Side-chain swaps in a minibinder against a Sporomusaceae pyridoxamine 5'-phosphate oxidase family protein

The surface covered by this 64-residue minibinder consisted mostly of strands and loops. There the target, a pyridoxamine 5'-phosphate oxidase family protein from Sporomusaceae, offered backbone groups for hydrogen bonding, some nonpolar side chains and several arginines. All structures and binding effects described here were computed, and nothing was measured.

Target sequence: MKQVEELKEFFAANKGTGTLSTANAKGQVSSAVYATPHFLPDGQLAFIMRDRRTWANIQENPHACYLFLQHGHQGKRLYLTKTGDETNSERLFALRRRDYGEKEIGEDLHLVIFRLDEVRPLIGG

Starting binder: MKRNFLVVLEVEDDSITPEDLEDVKENFREMVAEGYGLPADSPRAKAISFMIGDTLYIFIEVDE

Folding the sequences together gives this model.
């Protein structure tokens, strides 16, 4: 919990570029831009995924890496394991950072929940 | 001398905002400037960005 709290404070105070990397069951990888994770009360992390390759991958392989890149050779790598998901749940919409009224109707959204396994520096660790 | 960079990124996250995308653009502009020994806020490194579908395009020009 203390490590997760420090991480939440870090993302609140620091700008950067985040990517989430996943793989399917055959080990074929994908990476895409994701904003900083949502922090859940139980100490888990979450991302809200559309029906794209990352969502497809994480259903076959629960492991992910979130790379957060900052200038000056700074950043972090978060190693994550999926623990659950919720499609179009009330909690998902409460966490959403975008609220454009009635938008993107007809596309499912998935709140994908992760346990934080490890935090490493961008370089070195 | 003028140098040009193109960064192309796929954006999947539902939570990403226009402000987040601006931050991504600025982060890359700053990194490129620093690579040429310029301050991160140097006016000699300029960037524009835009989305086509889910793809973010960032164009960076450095006048070193």
């Amino acid at each position: 919990m203390k490590q997760v709290e420090e991480l939440k404070e870090f993302f609140a105070a620091n700008k950067g570029t985040g990517t989430l990397s996943t793989a399917n069951a055959k080990g074929q990888v994908s990476s895409a831009v994701y904003a900083t994770p949502h922090f859940l009360p139980d100490g888990q992390l979450a991302f809200i995924m559309r029906d794209r390759r990352t969502w497809a991958n994480i259903q076959e392989n629960p492991h992910a890496c979130y790379l957060f890149l900052q200038h000056g050779h700074q950043g972090k790598r978060l190693y994550l394991t999926k623990t659950g998901d919720e499609t179009n749940s009330e909690r998902l919409f409460a966490l959403r950072r975008r609220d454009y009224g009635e938008k993107e109707i007809g596309e499912d959204l998935h709140l994908v929940i992760f346990r934080l396994d490890e935090v490493r520096p961008l370089i070195g660790g | 001398m003028k140098r040009n960079f193109l960064v192309v990124l796929e954006v999947e996250d539902d939570s990403i905002t226009p402000e987040d995308l601006e931050d991504v653009k600025e982060n890359f502009r700053e990194m490129v400037a620093e690579g040429y020994g310029l301050p991160a806020d140097s006016p000699r490194a300029k960037a524009i960005s835009f989305m086509i579908g889910d793809t973010l395009y960032i164009f960076i020009e450095v006048d070193e």

The end of the binder's first strand and the following loop, L9 to S15, ran along target A32 to A35 and reached target I48, R50 and R96. The binder's first helix lay across target K15, T17, L69 and H71, while binder D54 paired with target R50 and R52. Each mutant was compared with the parent sequence, meaning the best design up to that point, and all swaps were in the binder.

1. V24Q ranked worse than the parent sequence. The valine, in the first helix, had rested against target T17, and the glutamine mutant could not be placed reliably on the target. A longer, polar side chain was probably a poor substitute in that nonpolar contact.

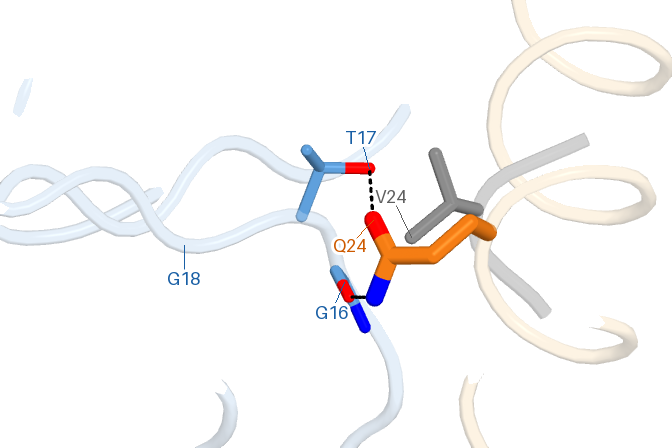
V24Q near target G16, T17 and G18, with the old side chain in gray, the new one in orange and target residues in blue. Throughout, dashed lines are the polar contacts of just the one model drawn; the description keeps to bonds found in a majority of the models.

2. D13Q with D54N was predicted to impair binding. Binder D13 had touched target Y34 and hydrogen-bonded to the backbone of target A35, while D54 had formed salt bridges with target R50 and R52. No dependable complex emerged, and neutralizing either loop aspartate could have been responsible.

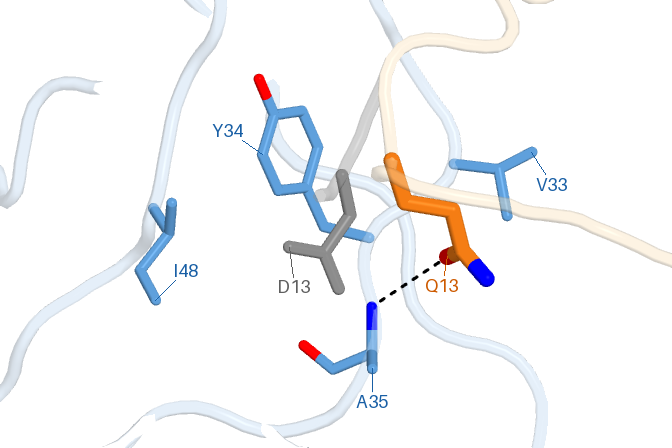
D13Q with target V33, Y34, A35 and I48.

3. D23T left predicted affinity about the same and was not kept. The helix aspartate had formed a salt bridge with target K15, whereas threonine simply lay against target K15 and G16. Binder E19 took over the salt bridge, which may have compensated.

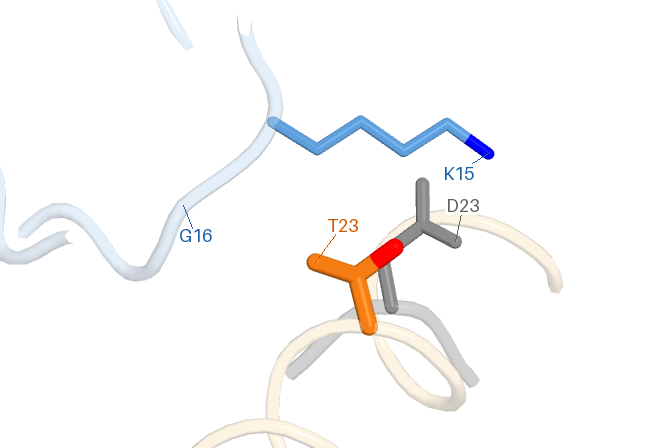
D23T beside target K15 and G16.

4. L9V with E34L ranked level with the parent sequence, which stayed in place. Valine kept the strand's contact with target V33. Leucine gave up the glutamate's hydrogen bonds to target H71 and the G72 backbone and settled against target H73. New contacts elsewhere, including binder I16 with target V33, perhaps offset the losses along the helix.

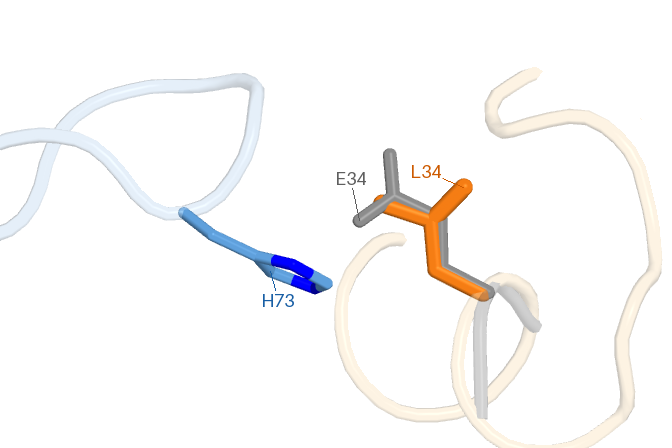
E34L near target H73, with the old binder superimposed on the new pose.

5. For E10D with V11L, predicted affinity was lower. Binder E10 had paired its backbone with that of target V33, and V11 had leaned on the same residue while its backbone bonded to target R50. The mutant's placement was uncertain, but either swap might have disturbed this backbone alignment.

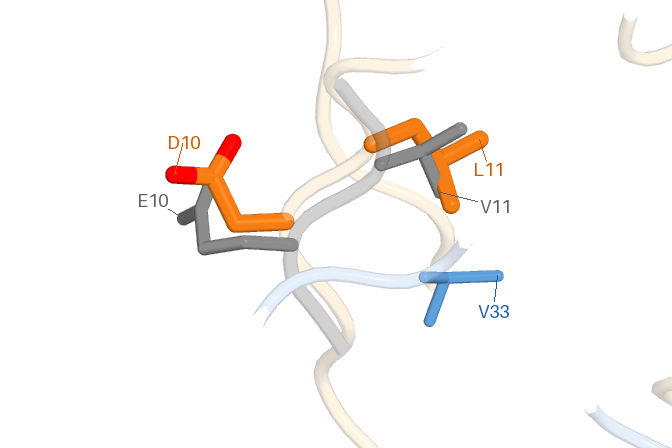
V11L and E10D next to target V33.

6. D13Q alone ranked worse. No convincing binding mode replaced the aspartate's contacts with target Y34 and A35, so this swap was unfavorable even without D54N. Bonding to the target's backbone here may call for the short reach or the charge of aspartate.

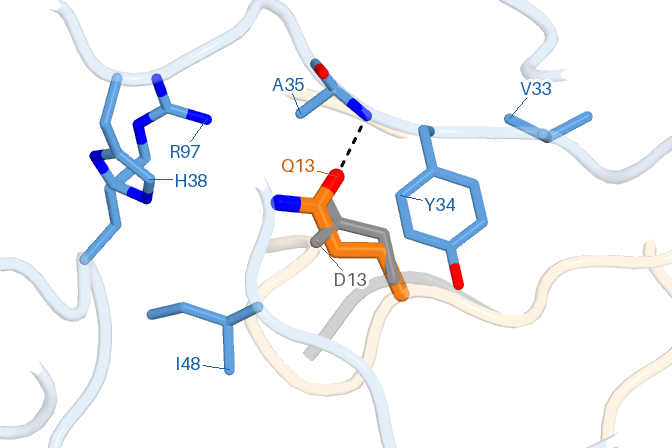
D13Q among target V33, Y34, A35, H38, I48 and R97.

7. M31I made no appreciable difference to predicted binding and was not adopted at this step. Isoleucine sat against target L69 and H71 just as methionine had, suggesting that either nonpolar shape suited this helix position.

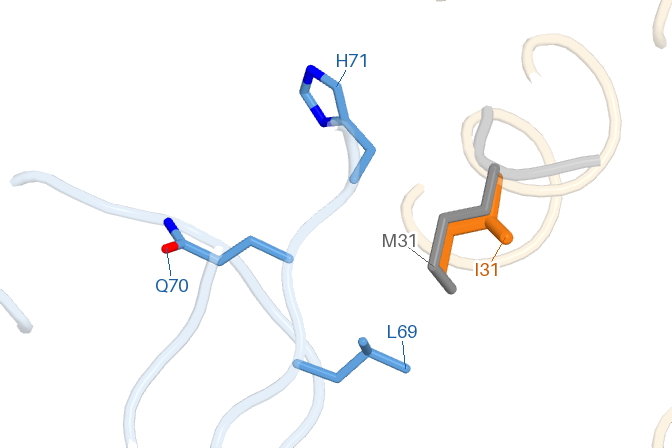
M31I with target L69, Q70 and H71.

8. D13T with I16M was expected to reduce affinity sharply. It replaced the aspartate facing target Y34 and A35, along with a loop isoleucine that had only grazed target V33 and A35, and gave no trustworthy complex. The result fitted a preference for D13, although the methionine's share could not be separated.

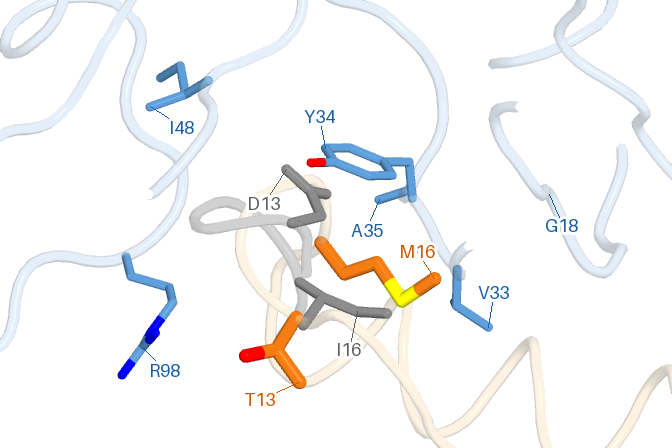
D13T and I16M overlaid on the earlier design's pose, near target V33, Y34, A35, I48 and R98.

9. E12M with D54T ranked far worse. Binder E12 had nestled among target A32, Y34 and R52 and hydrogen-bonded to target Y34 and T54, bonds that methionine is ill-equipped to make. Threonine likewise lacked the charge that D54 had offered target R50 and R52. The mutant found no well-defined position, plausibly because so much polar pairing vanished at once.

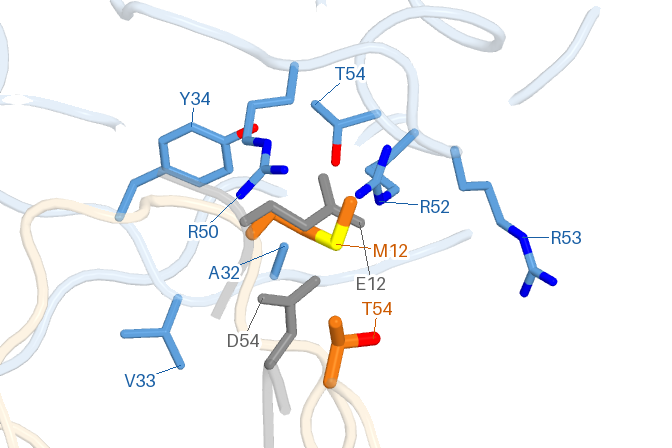
E12M and D54T with target A32, Y34, R50, R52 and T54.

10. Predicted affinity fell with D13I and E30I. The swaps removed the aspartate beside target Y34 and A35 and a helix glutamate resting on target H71. The model was too uncertain to show new contacts; losing D13 was a reasonable suspect, but E30I was not tested separately.

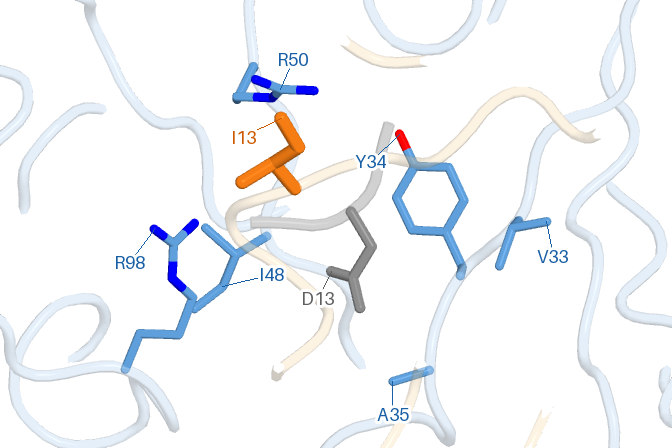
D13I overlaid on the earlier design's pose, near target V33, Y34, A35, I48 and R50.

11. E10S with D23R was predicted to impair binding, and no reliable arrangement was found. Arginine put a positive charge where binder D23 had paired with target K15, and repulsion could explain why it fared worse than neutral threonine. Serine might also have loosened the strand's backbone pairing with target V33.

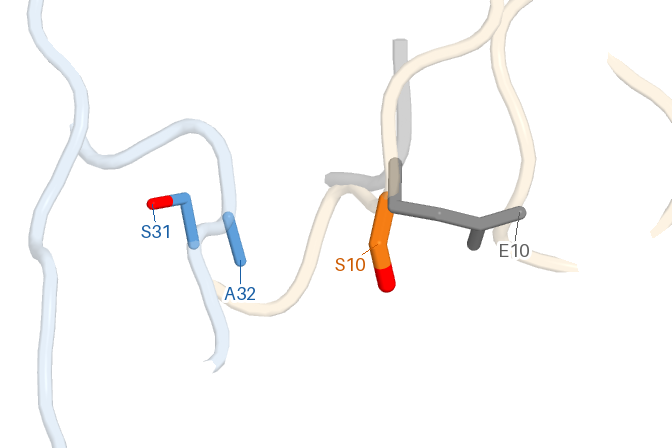
E10S near target S31 and A32.

12. P18K with M31I ranked better and became the parent sequence. At the start of the helix, proline had brushed target Y100 and lysine only skimmed target D99, while I31 kept the contacts with target L69 and H71. Nearby, binder D14 gained a salt bridge with target R98, and binder T17 met target R97. Since M31I alone had been neutral, the comparison pointed to P18K, by itself or in combination, perhaps through a shift in the preceding loop.

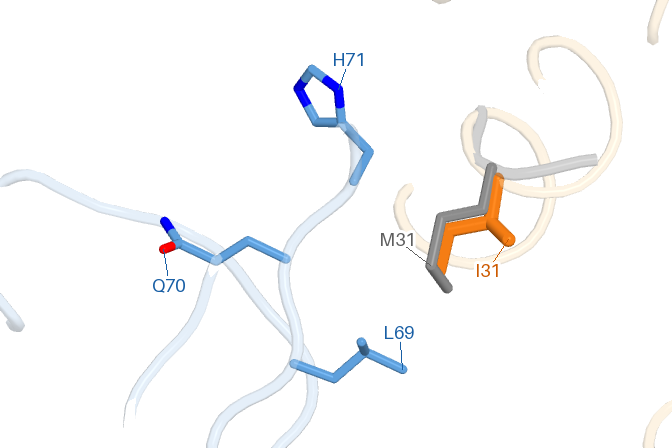
M31I beside target L69, Q70 and H71.

13. V24I was expected to enhance affinity greatly and was carried forward. Both side chains pressed against target T17, so no new partner explained the size of the gain. Isoleucine adds a carbon while staying branched and nonpolar, and it probably filled the space more snugly. That reading also fitted the poorer result with polar glutamine.

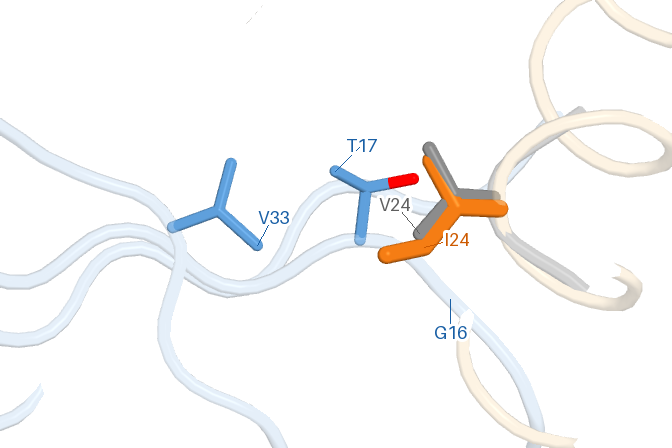
V24I with target G16, T17 and V33.

14. E12Q with D13L ranked far worse than the new parent sequence. The binder's acidic pair had held a hydrogen-bond network involving target V33, Y34, A35, R50 and T54, and without it no credible complex formed. Removing negative charge near the target's arginines may have contributed, though the cost of each swap was unresolved.

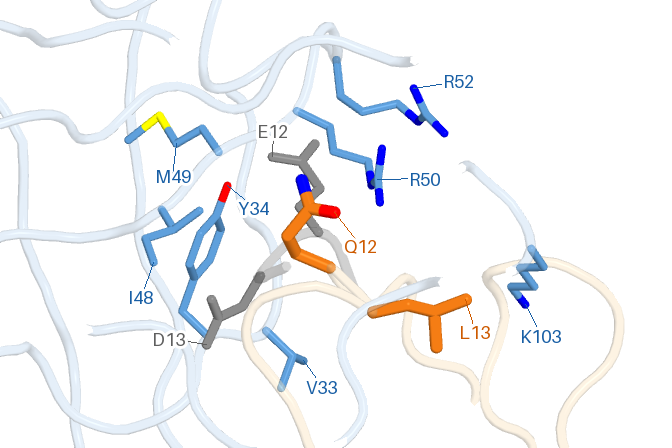
E12Q and D13L among target V33, Y34, I48, R50 and R52.

15. With E30K and D54G, predicted affinity was essentially unchanged, and neither swap was kept. Lysine lay against target H71 as glutamate had. Glycine lost the salt bridges to target R50 and R52, and some backbone bonds to target I48 and R50 disappeared, but binder D14 picked up a salt bridge with R50. D54 therefore looked dispensable in this setting.

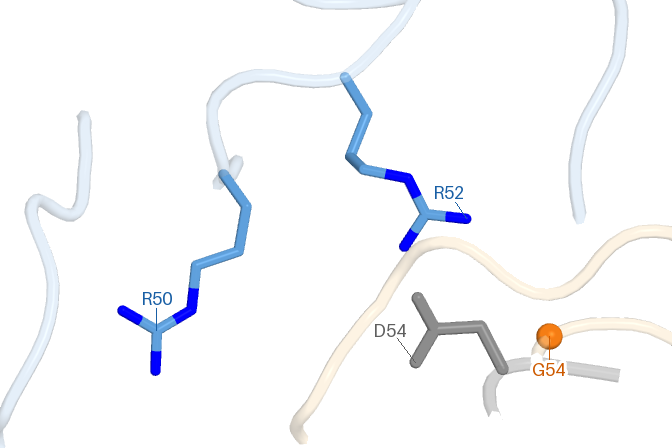
D54G with target R50 and R52.

16. D14W with I31V was expected to reduce affinity. Tryptophan kept the backbone bond to target I48 and reached target Y100, but forfeited the salt bridges with target R96 and R98. The smaller valine still touched target H71 but no longer target L69. Either the missing charge or the thinner helix packing could have accounted for the drop.

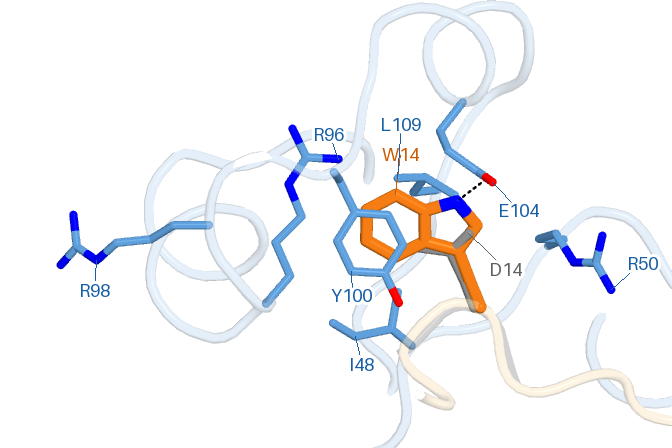
D14W among target I48, R50, R96, R98, Y100 and L109.

17. E10Q with D14E ranked about the same, leaving the parent sequence as it was. Glutamine preserved the backbone pairing with target V33. Glutamate retained the salt bridges to target R96 and R98 and added one to target R50, which lost its bond to the backbone of binder E12. This basic site apparently accepted an acid of either length.

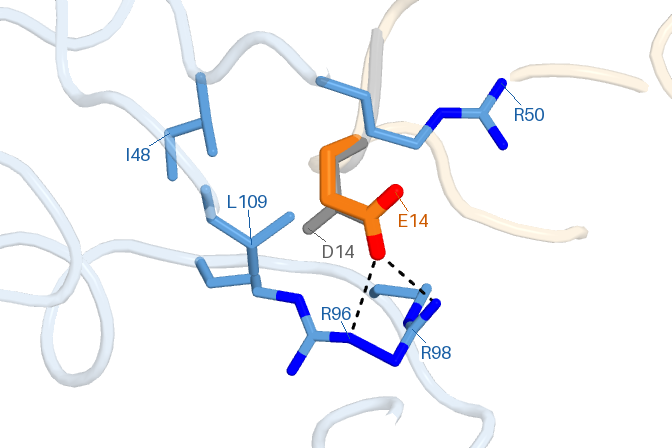
D14E with target I48, R50, R96, R98 and L109.

18. F50K had no clear effect on predicted binding, so the parent sequence stood. Neither phenylalanine nor lysine at this position in the binder's second strand made lasting contact with the target, which probably explained the tolerance.

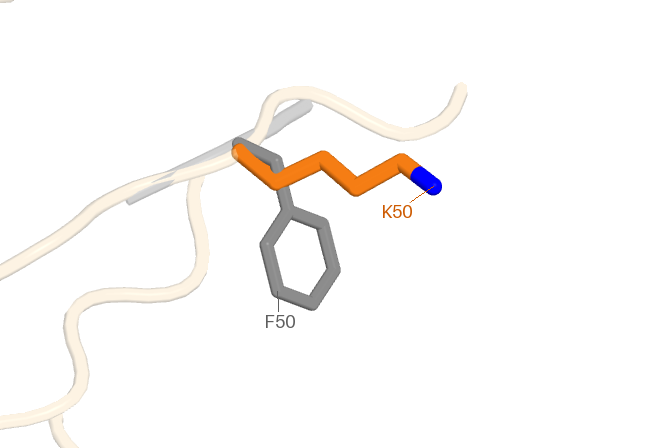
F50K, with no target residue near enough to be drawn.

19. E30Q with F50K was predicted to improve binding, and both swaps were kept. Glutamine rested on target H71 as glutamate had, and binder K50 still had no stable partner on the target. Because F50K alone had been neutral, E30Q was implicated, possibly in concert with it. The contacts did not explain the gain.

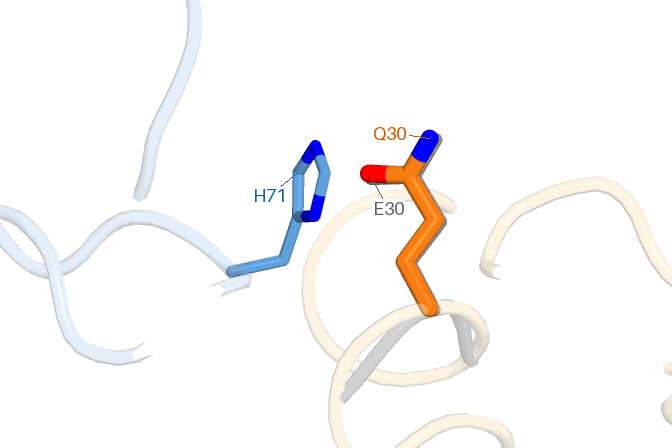
E30Q beside target H71.

The best design overall was mutant 19, which carried P18K, V24I, E30Q, M31I and F50K. It ranked far better than the starting binder, and its interface was modelled with confidence.

Final binder: MKRNFLVVLEVEDDSITKEDLEDIKENFRQIVAEGYGLPADSPRAKAISKMIGDTLYIFIEVDE

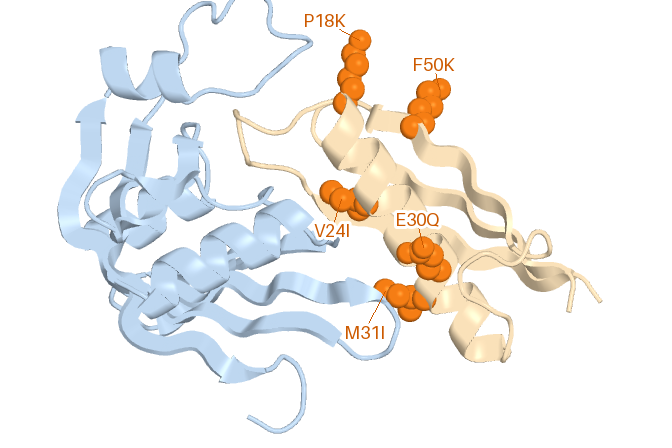
The whole final complex, with the target in pale blue, the binder in pale orange and side chains that differ from the start as orange spheres.

The predictions favored a binder whose residues 10 to 14 made backbone bonds to target V33, I48 and R50 and carried a run of acids: E12 toward target Y34 and T54, D13 toward target A35, and aspartate or glutamate at 14 toward target R96 and R98. The case for D13 was firmest, since positions 12 and 14 were changed only in double mutants. On the helix, they favored isoleucine at 24 against target T17 and a nonpolar residue at 31, isoleucine or methionine, large enough to span target L69 and H71. Binder K18, which in the final model contacted target D99 and Y100, and Q30, against target H71, were each favored alongside their companion swaps.

The changes to avoid, by these predictions, were neutralizing the acidic loop and placing a polar side chain such as glutamine at 24. Paired swaps also cast doubt on arginine facing target K15, valine at binder position 31, and short polar residues at 10 or leucine at 11. The salt bridges from binder D23 and D54 appeared more expendable, at least where another acid on the binder could step in.